# Substitutions in a nanobody against an actinomycete DUF3263 protein

The nanobody covers a largely helical surface of a DUF3263 domain-containing protein from Actinomycetes. This surface includes a pair of adjacent tryptophans, a group of leucines beside a tyrosine, and a helical stretch rich in arginine. All structures and outcomes here are computed, and none has been measured experimentally.

Target sequence: MPCQDELSAEERAILEVETSWWTIAATKERAIEQRLGISTTRYYLLLSQLLDDERAWHYDPPLIGRLRDLRDQRLAERGSTVFPENSHIR

Starting nanobody: QVQLVESGGGLVQAGGSLRLSCAASGRTSRILTMGWFRQAPGKEREFVAAIFWSGGSTYYADSVKGRFTISRDNAKNTVYLQMNSLKPEDTAVYYCAAAVPDEDSDDPLAQKIYWGQGTQVTVSS

Structure prediction before any mutation:
Amino acid sequence: MPCQDELSAEERAILEVETSWWTIAATKERAIEQRLGISTTRYYLLLSQLLDDERAWHYDPPLIGRLRDLRDQRLAERGSTVFPENSHIR
Amino acid sequence: QVQLVESGGGLVQAGGSLRLSCAASGRTSRILTMGWFRQAPGKEREFVAAIFWSGGSTYYADSVKGRFTISRDNAKNTVYLQMNSLKPEDTAVYYCAAAVPDEDSDDPLAQKIYWGQGTQVTVSS
């Protein structure tokens, strides 16, 4: 099988959801189901793999860069959210 | 927490124009996308237009292409929907929406959407 520089149709559909899921449905979860027919758990597993794939980077560098940065920011925030909290005042 | 306030709705004759505004406040630095949906009585809420914060790409429903224009004010967290050549079928409550990262999800790229309260647009023939 030749080495492919191109993303599969499914891989491109994942990136389409990331950029334009609003055009598909009113929630991201419904857009994932409608466009791809897979669970959100499977979707995010595939997306995680795709973000670290050089083929995706070459396909759309600004998108992949933005998604990697967002992922990394969200993971870092979760690592820093373990604080003592006096929430009863709020 | 993002609050959205729409304005600019009202009654207009067919063929007329309206400009909707939506101001975002609160934790607005997390906004990824803003846009507009609409809901006519007895119908599901449907997509109208969106603008992505990164790159400024715009998207439109087929039913409004060429008549509606979404734009943003770069100095504000405000989007506008310029609606031209209005038709009676454009009559609906128009909702502003903003997508942000979903902080409650285990998936780092999950998003959630905040909705405004809606503004009525009525197009009479």

In the starting model, framework residues and all three complementarity-determining regions (CDRs) gather around target Trp22, while CDR3 also extends across the leucines and arginines. Residues are numbered sequentially along each chain, without an antibody scheme. Each mutant is made from the running best, initially the starting nanobody, and compared with it.

## 1. Thr33Trp

Binder Thr33, in CDR1, rests against target Trp22. With tryptophan in its place, the mutant ranks far worse and is set aside.

The mutant cannot be placed reliably on the target, so its contacts are unknown. A plausible explanation is that the bulky indole does not fit among the binder side chains already surrounding Trp22.

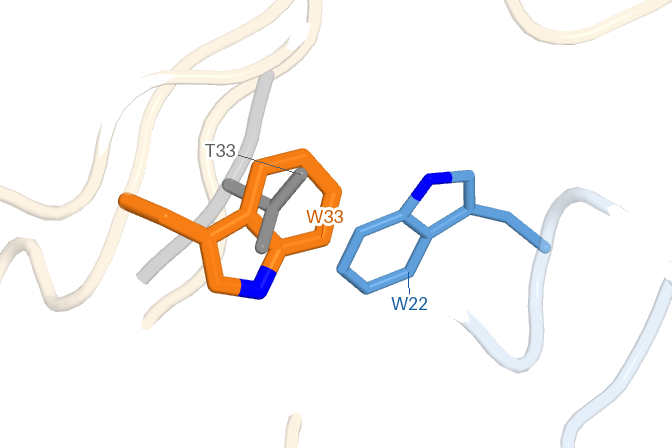
Thr33Trp is shown beside target Trp22, with the old side chain in gray, the new one in orange and the target in blue. Throughout, dashed lines are the polar contacts of just the one model drawn; the text goes by what most predictions agree on, which may be fewer bonds.

## 2. Pro108Lys

Lysine replaces CDR3 Pro108, which lies against target Arg71 and Leu75 and forms a backbone hydrogen bond to Arg74. The mutant ranks worse, and proline stays.

Lys108 keeps the hydrogen bond and the Leu75 contact but leans on Arg74 instead of Arg71, while binder Leu109 picks up target Tyr44. The cost may come from losing the proline ring's restraint on the loop, or from bringing a positive charge to an arginine-rich helix.

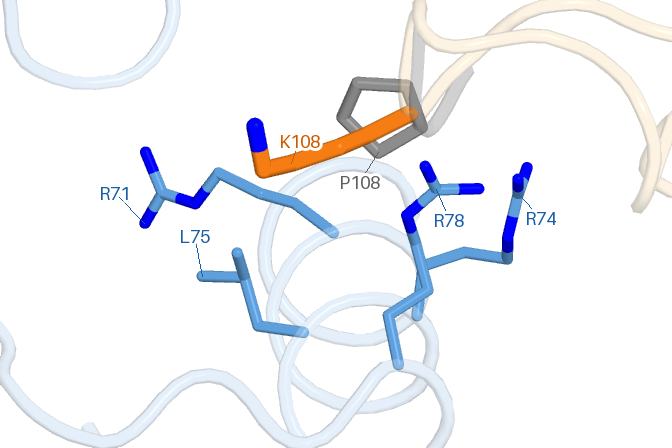
Pro108Lys is shown with target Arg71, Arg74, Leu75 and Arg78.

## 3. Asp107Gly

This substitution removes the side chain of CDR3 Asp107, which touches target Tyr44. The result ranks far worse, leaving the starting nanobody as the running best.

No dependable bound arrangement emerges. Glycine offers Tyr44 almost no surface and allows the backbone much more freedom, either of which could unsettle this part of CDR3.

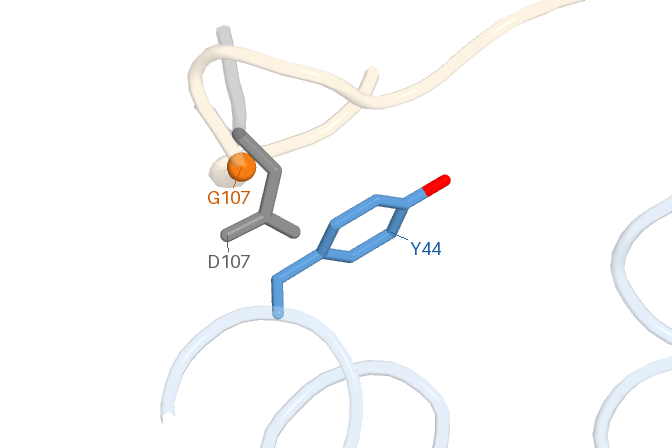
Asp107Gly is shown next to target Tyr44.

## 4. Asp107Trp

The same binder aspartate, lying against target Tyr44, now becomes tryptophan. This mutant ranks better and becomes the running best.

Trp107 retains the contact with Tyr44 and extends to target Thr41 and Leu45. The broad indole probably covers a partly nonpolar helix face that the short, charged aspartate leaves exposed. Together with the glycine result, this suggests that the position rewards side-chain surface and does not need a negative charge.

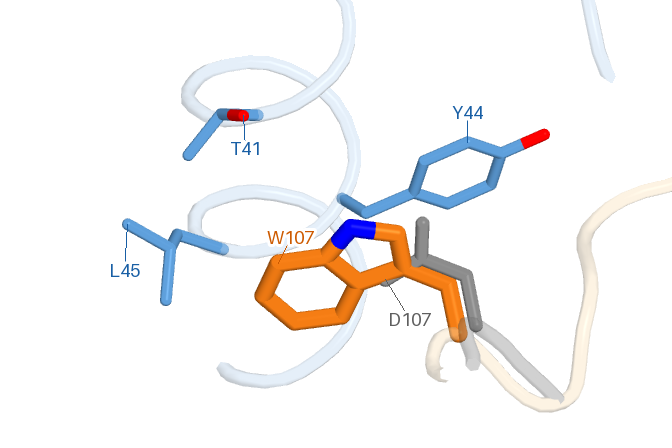
Asp107Trp is shown with target Thr41, Tyr44 and Leu45.

## 5. Leu109Phe

Binder Leu109, in CDR3, sits among target Leu47, Leu67, Leu70 and Arg71, with its backbone hydrogen-bonded to target Lys28. Phenylalanine here ranks far worse and is not kept.

Phe109 preserves those contacts, reaches target Tyr44 and Leu51, and adds a backbone hydrogen bond to Tyr44. Next door, binder Pro108 leaves target Leu75 and presses on Arg74. The added contacts do not explain the drop, although the change at Pro108 suggests that the ring fits only by displacing the loop.

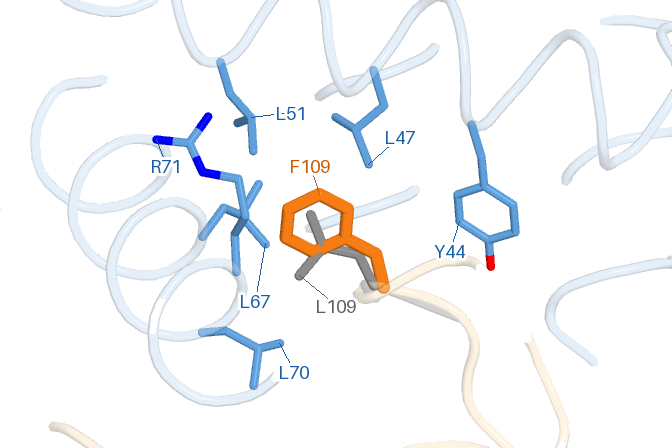
Leu109Phe is shown among target Tyr44, Leu47, Leu51, Leu67, Leu70 and Arg71.

## 6. Ala50Lys

In CDR2, lysine takes the place of Ala50, whose small side chain meets target Trp22. The mutant ranks worse than the running best, so alanine remains.

Lys50 still touches Trp22 and gains a hydrogen bond to the backbone of target Thr19. That bond probably fails to repay the cost of fitting a long, charged side chain into a crowded, largely nonpolar site.

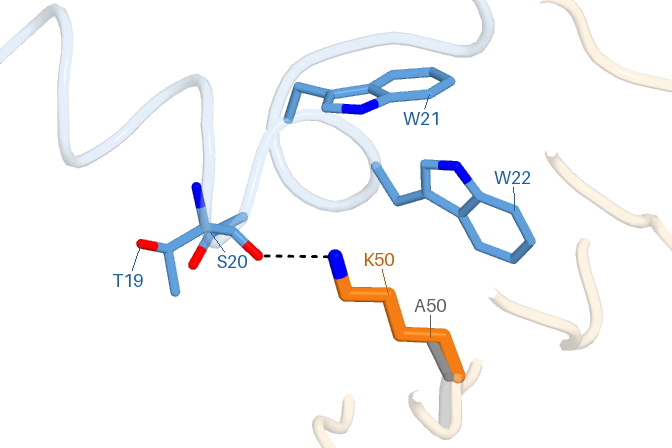
Ala50Lys is shown with target Thr19, Ser20, Trp21 and Trp22.

## 7. Ile113Met

In the running best, CDR3 Ile113 contacts target Trp21. Changing it to methionine gives a mutant that ranks better, and the substitution is carried forward with Asp107Trp.

Met113 touches both Trp21 and Trp22 of the target. Methionine is unbranched and flexible, and its sulfur interacts well with aromatic rings, so it may follow this surface more closely than isoleucine can.

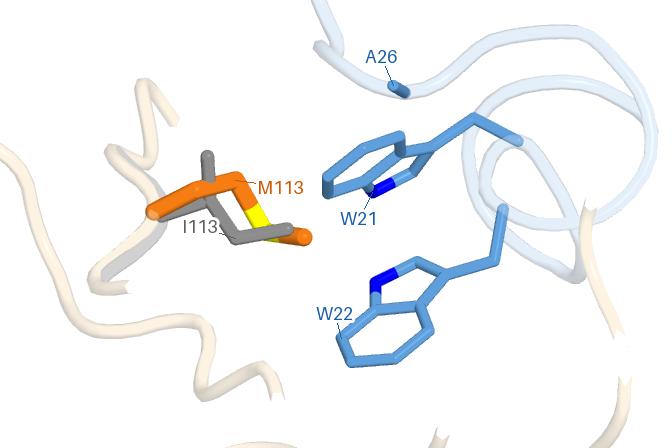
Ile113Met is shown with target Trp21, Trp22 and Ala26.

## 8. Phe52His

Histidine is substituted for CDR2 Phe52, which only grazes target Thr19. The mutant ranks better, making Phe52His/Asp107Trp/Ile113Met the running best.

His52 forms a hydrogen bond to the Thr19 backbone and lies against target Trp22. Its surroundings also change: binder Tyr59 meets Trp22 and binder Gln111 hydrogen-bonds to target Trp21, while binder Ala97, Ala99 and Met113 lose touch with Trp22. A ring with a polar group may suit this site better than a purely nonpolar one, but the gain cannot be assigned to any single contact.

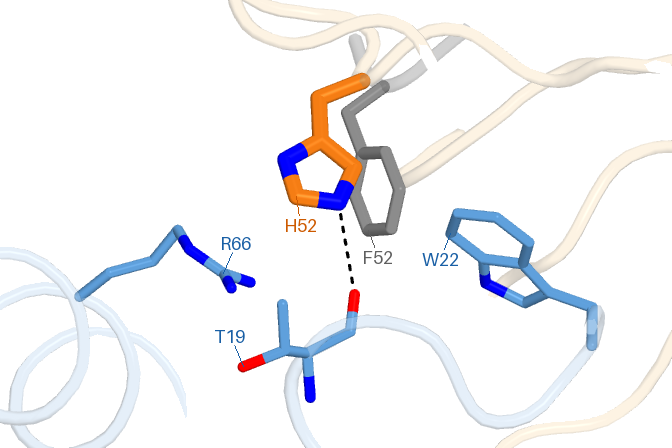
Phe52His is shown with target Thr19, Trp22 and Arg66.

## 9. Pro101Phe

CDR3 Pro101 rests on target Arg74 and is changed to phenylalanine. The mutant ranks far worse and is dropped.

Phe101 also rests on Arg74. Binder Arg30 is no longer near Arg74, nor binder Asp102 near target Glu29, and separating like charges should if anything help. The contacts therefore leave the outcome unexplained, though proline may be needed to hold the shape of CDR3.

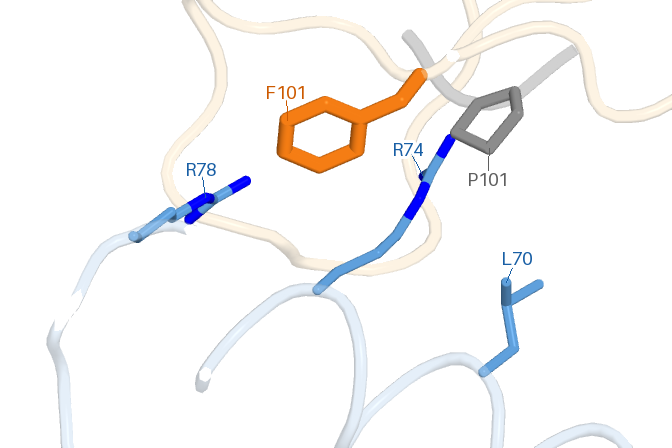
Pro101Phe is shown with target Leu70, Arg74 and Arg78.

## 10. Leu109Val

Valine shortens binder Leu109, the side chain lodged among target Leu47, Leu67, Leu70 and Arg71. It ranks worse, and the running best keeps leucine.

Val109 maintains the backbone hydrogen bond to target Lys28 and gains Tyr44, but no longer reaches Leu67. Binder Gln111 also loses its contact with Lys28. The shorter side chain, branched close to the backbone, probably fills the hydrophobic pocket less completely.

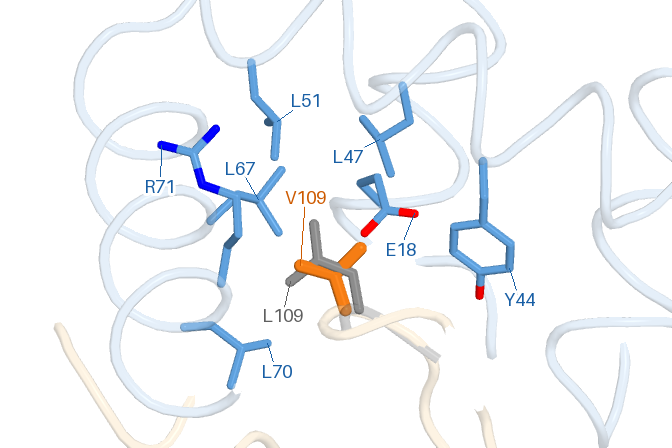
Leu109Val is shown among target Glu18, Tyr44, Leu47, Leu51, Leu67, Leu70 and Arg71.

## 11. Gln111Arg

CDR3 Gln111 hydrogen-bonds to target Trp21 and lies against both Trp21 and Lys28. When arginine replaces it, the design ranks worse, so glutamine is retained.

Arg111 stays in contact with both residues but lacks the hydrogen bond. Elsewhere, binder Leu32 parts from target Leu70, and binder Pro108 trades its backbone hydrogen bond to Arg74 for simple packing. These losses, along with a positive charge placed beside Lys28, are the likely causes.

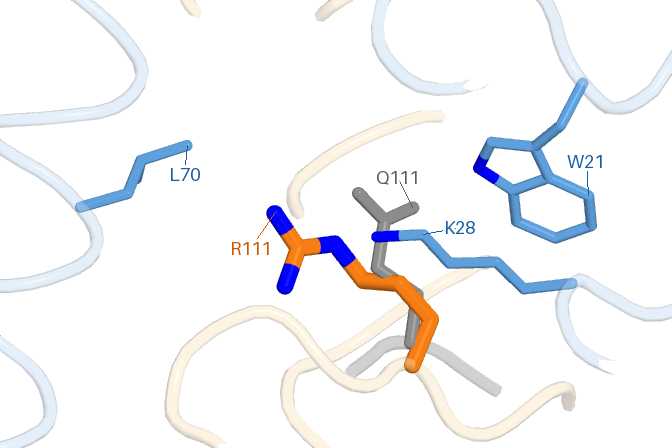
Gln111Arg is shown with target Trp21, Lys28 and Leu70.

## 12. Arg30Ser

Serine replaces CDR1 Arg30, which forms a salt bridge with target Glu77 while sitting close to the positive charge of target Arg74. The mutant ranks about the same and is not adopted.

Ser30 makes no persistent contact with the target, and binder Pro108 loses its backbone hydrogen bond to Arg74. Removing an attraction and a repulsion together may roughly balance, or the salt bridge may contribute little to begin with.

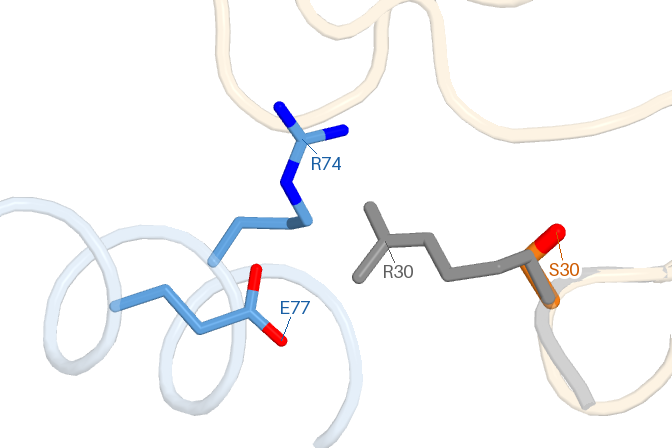
Arg30Ser is shown with target Arg74 and Glu77.

## 13. Leu109Ile

Binder Leu109, in contact with target Leu47, Leu67, Leu70 and Arg71, is exchanged for its isomer isoleucine. This mutant ranks far worse, and leucine again stays.

Like valine, Ile109 keeps the backbone bond to target Lys28, gains Tyr44 and misses Leu67, while binder Gln111 separates from Lys28. New packing of binder Pro108 on target Arg74 and binder Met113 on target Trp22 does not rescue it. Since the side-chain volume is essentially unchanged, shape appears to matter, with branching at the beta carbon poorly suited to the pocket. The contacts do not show why isoleucine loses more than valine.

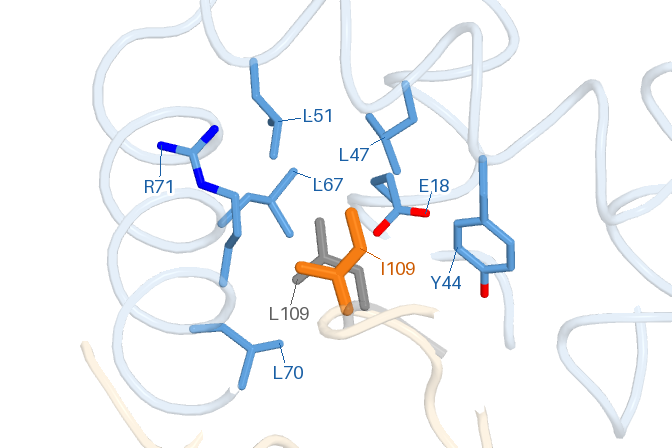
Leu109Ile is shown among target Glu18, Tyr44, Leu47, Leu51, Leu67, Leu70 and Arg71.

## 14. Thr33Phe

Phenylalanine is introduced at binder Thr33, which still touches target Trp22. The ranking is essentially unchanged, and threonine is kept.

Phe33 contacts both Trp21 and Trp22. Binder His52 gives up its hydrogen bond to target Thr19 and instead bonds to and lies against target Arg66, while binder Tyr59 also loses Thr19. Gains and losses may cancel. The site seems to accommodate a phenyl ring more readily than an indole, although tryptophan was tested in the starting nanobody, so the comparison is indirect.

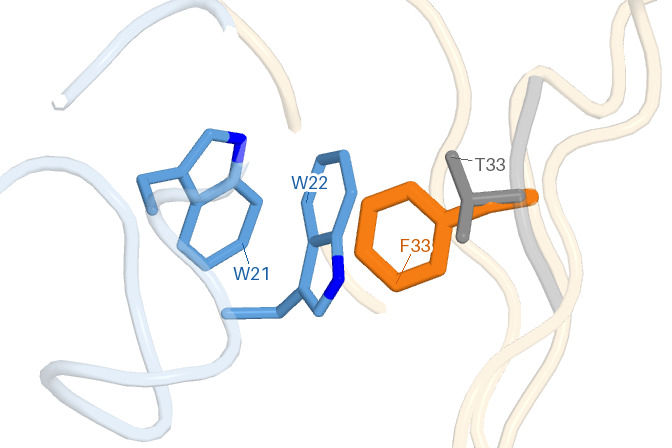
Thr33Phe is shown with target Trp21 and Trp22.

## 15. His52Tyr

Binder His52, which bonds to the backbone of target Thr19 and touches Trp22, becomes tyrosine. The mutant ranks roughly level with the running best, which keeps histidine.

Tyr52 lies against Thr19 without the hydrogen bond. Binder Ala97, Ala99 and Met113 regain target Trp22, and binder Tyr59 loses it. The histidine hydrogen bond thus appears dispensable, and either polar ring seems to support a comparable arrangement around Trp22.

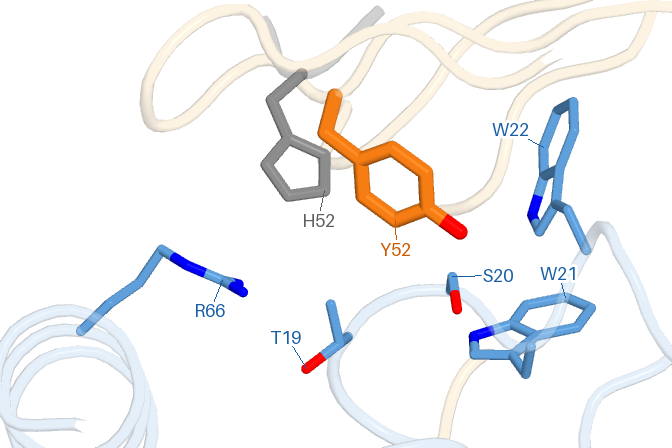
His52Tyr is shown with target Thr19, Ser20, Trp21, Trp22 and Arg66.

## 16. Asp106Glu

CDR3 Asp106 makes a backbone hydrogen bond to target Arg78. Lengthened to glutamate, it ranks about the same, and the substitution is not carried forward.

Glu106 makes the same bond. This is consistent with an interaction that runs through the main chain and a substitution that preserves the negative charge.

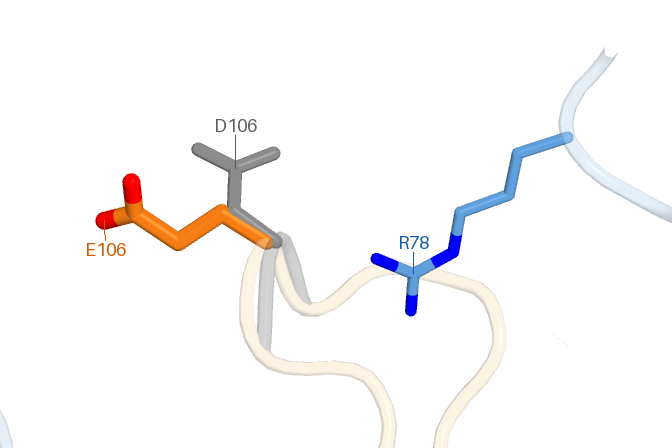
Asp106Glu is shown beside target Arg78.

## The final design

The best design overall is Phe52His/Asp107Trp/Ile113Met. It ranks far better than the starting nanobody, and its interface is predicted with confidence.

Final nanobody: QVQLVESGGGLVQAGGSLRLSCAASGRTSRILTMGWFRQAPGKEREFVAAIHWSGGSTYYADSVKGRFTISRDNAKNTVYLQMNSLKPEDTAVYYCAAAVPDEDSDWPLAQKMYWGQGTQVTVSS

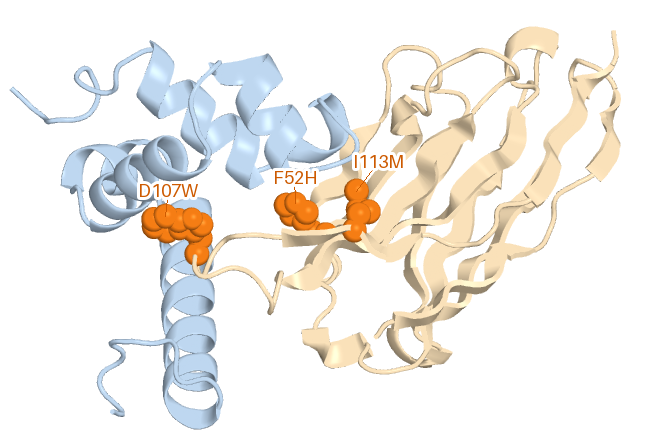
The final complex is shown with the target in pale blue, the binder in pale orange and the Phe52His/Asp107Trp/Ile113Met side chains as orange spheres.

## What the target wants from a binder

The predictions favor a CDR3 that closely matches the target's hydrophobic surface. Binder position 107 does best with a broad side chain, tryptophan, across target Thr41, Tyr44 and Leu45. Position 109 favors leucine, which reaches target Leu67 in the pocket shared with Leu47, Leu70 and Arg71. Along the arginine-rich helix, the favored design keeps binder Pro101 and Pro108 and uses backbone hydrogen bonds to engage target Arg74 and Arg78.

Around target Trp21 and Trp22, the predictions favor a small alanine at binder position 50, a polar ring such as histidine or tyrosine at 52, a hydrogen-bonding glutamine at 111 and a flexible methionine at 113. Framework Phe37 and Phe47 also line this site but remain untested. Serine at 30, phenylalanine at 33 and glutamate at 106 are each tolerated without clear benefit.

The predictions disfavor glycine at 107, tryptophan at 33, phenylalanine at 101 or 109, beta-branched residues at 109, and long, positively charged side chains at 50, 108 and 111. Extra contacts alone are a poor guide on this surface, where the fit of a side chain appears to matter more than how much of the target it touches.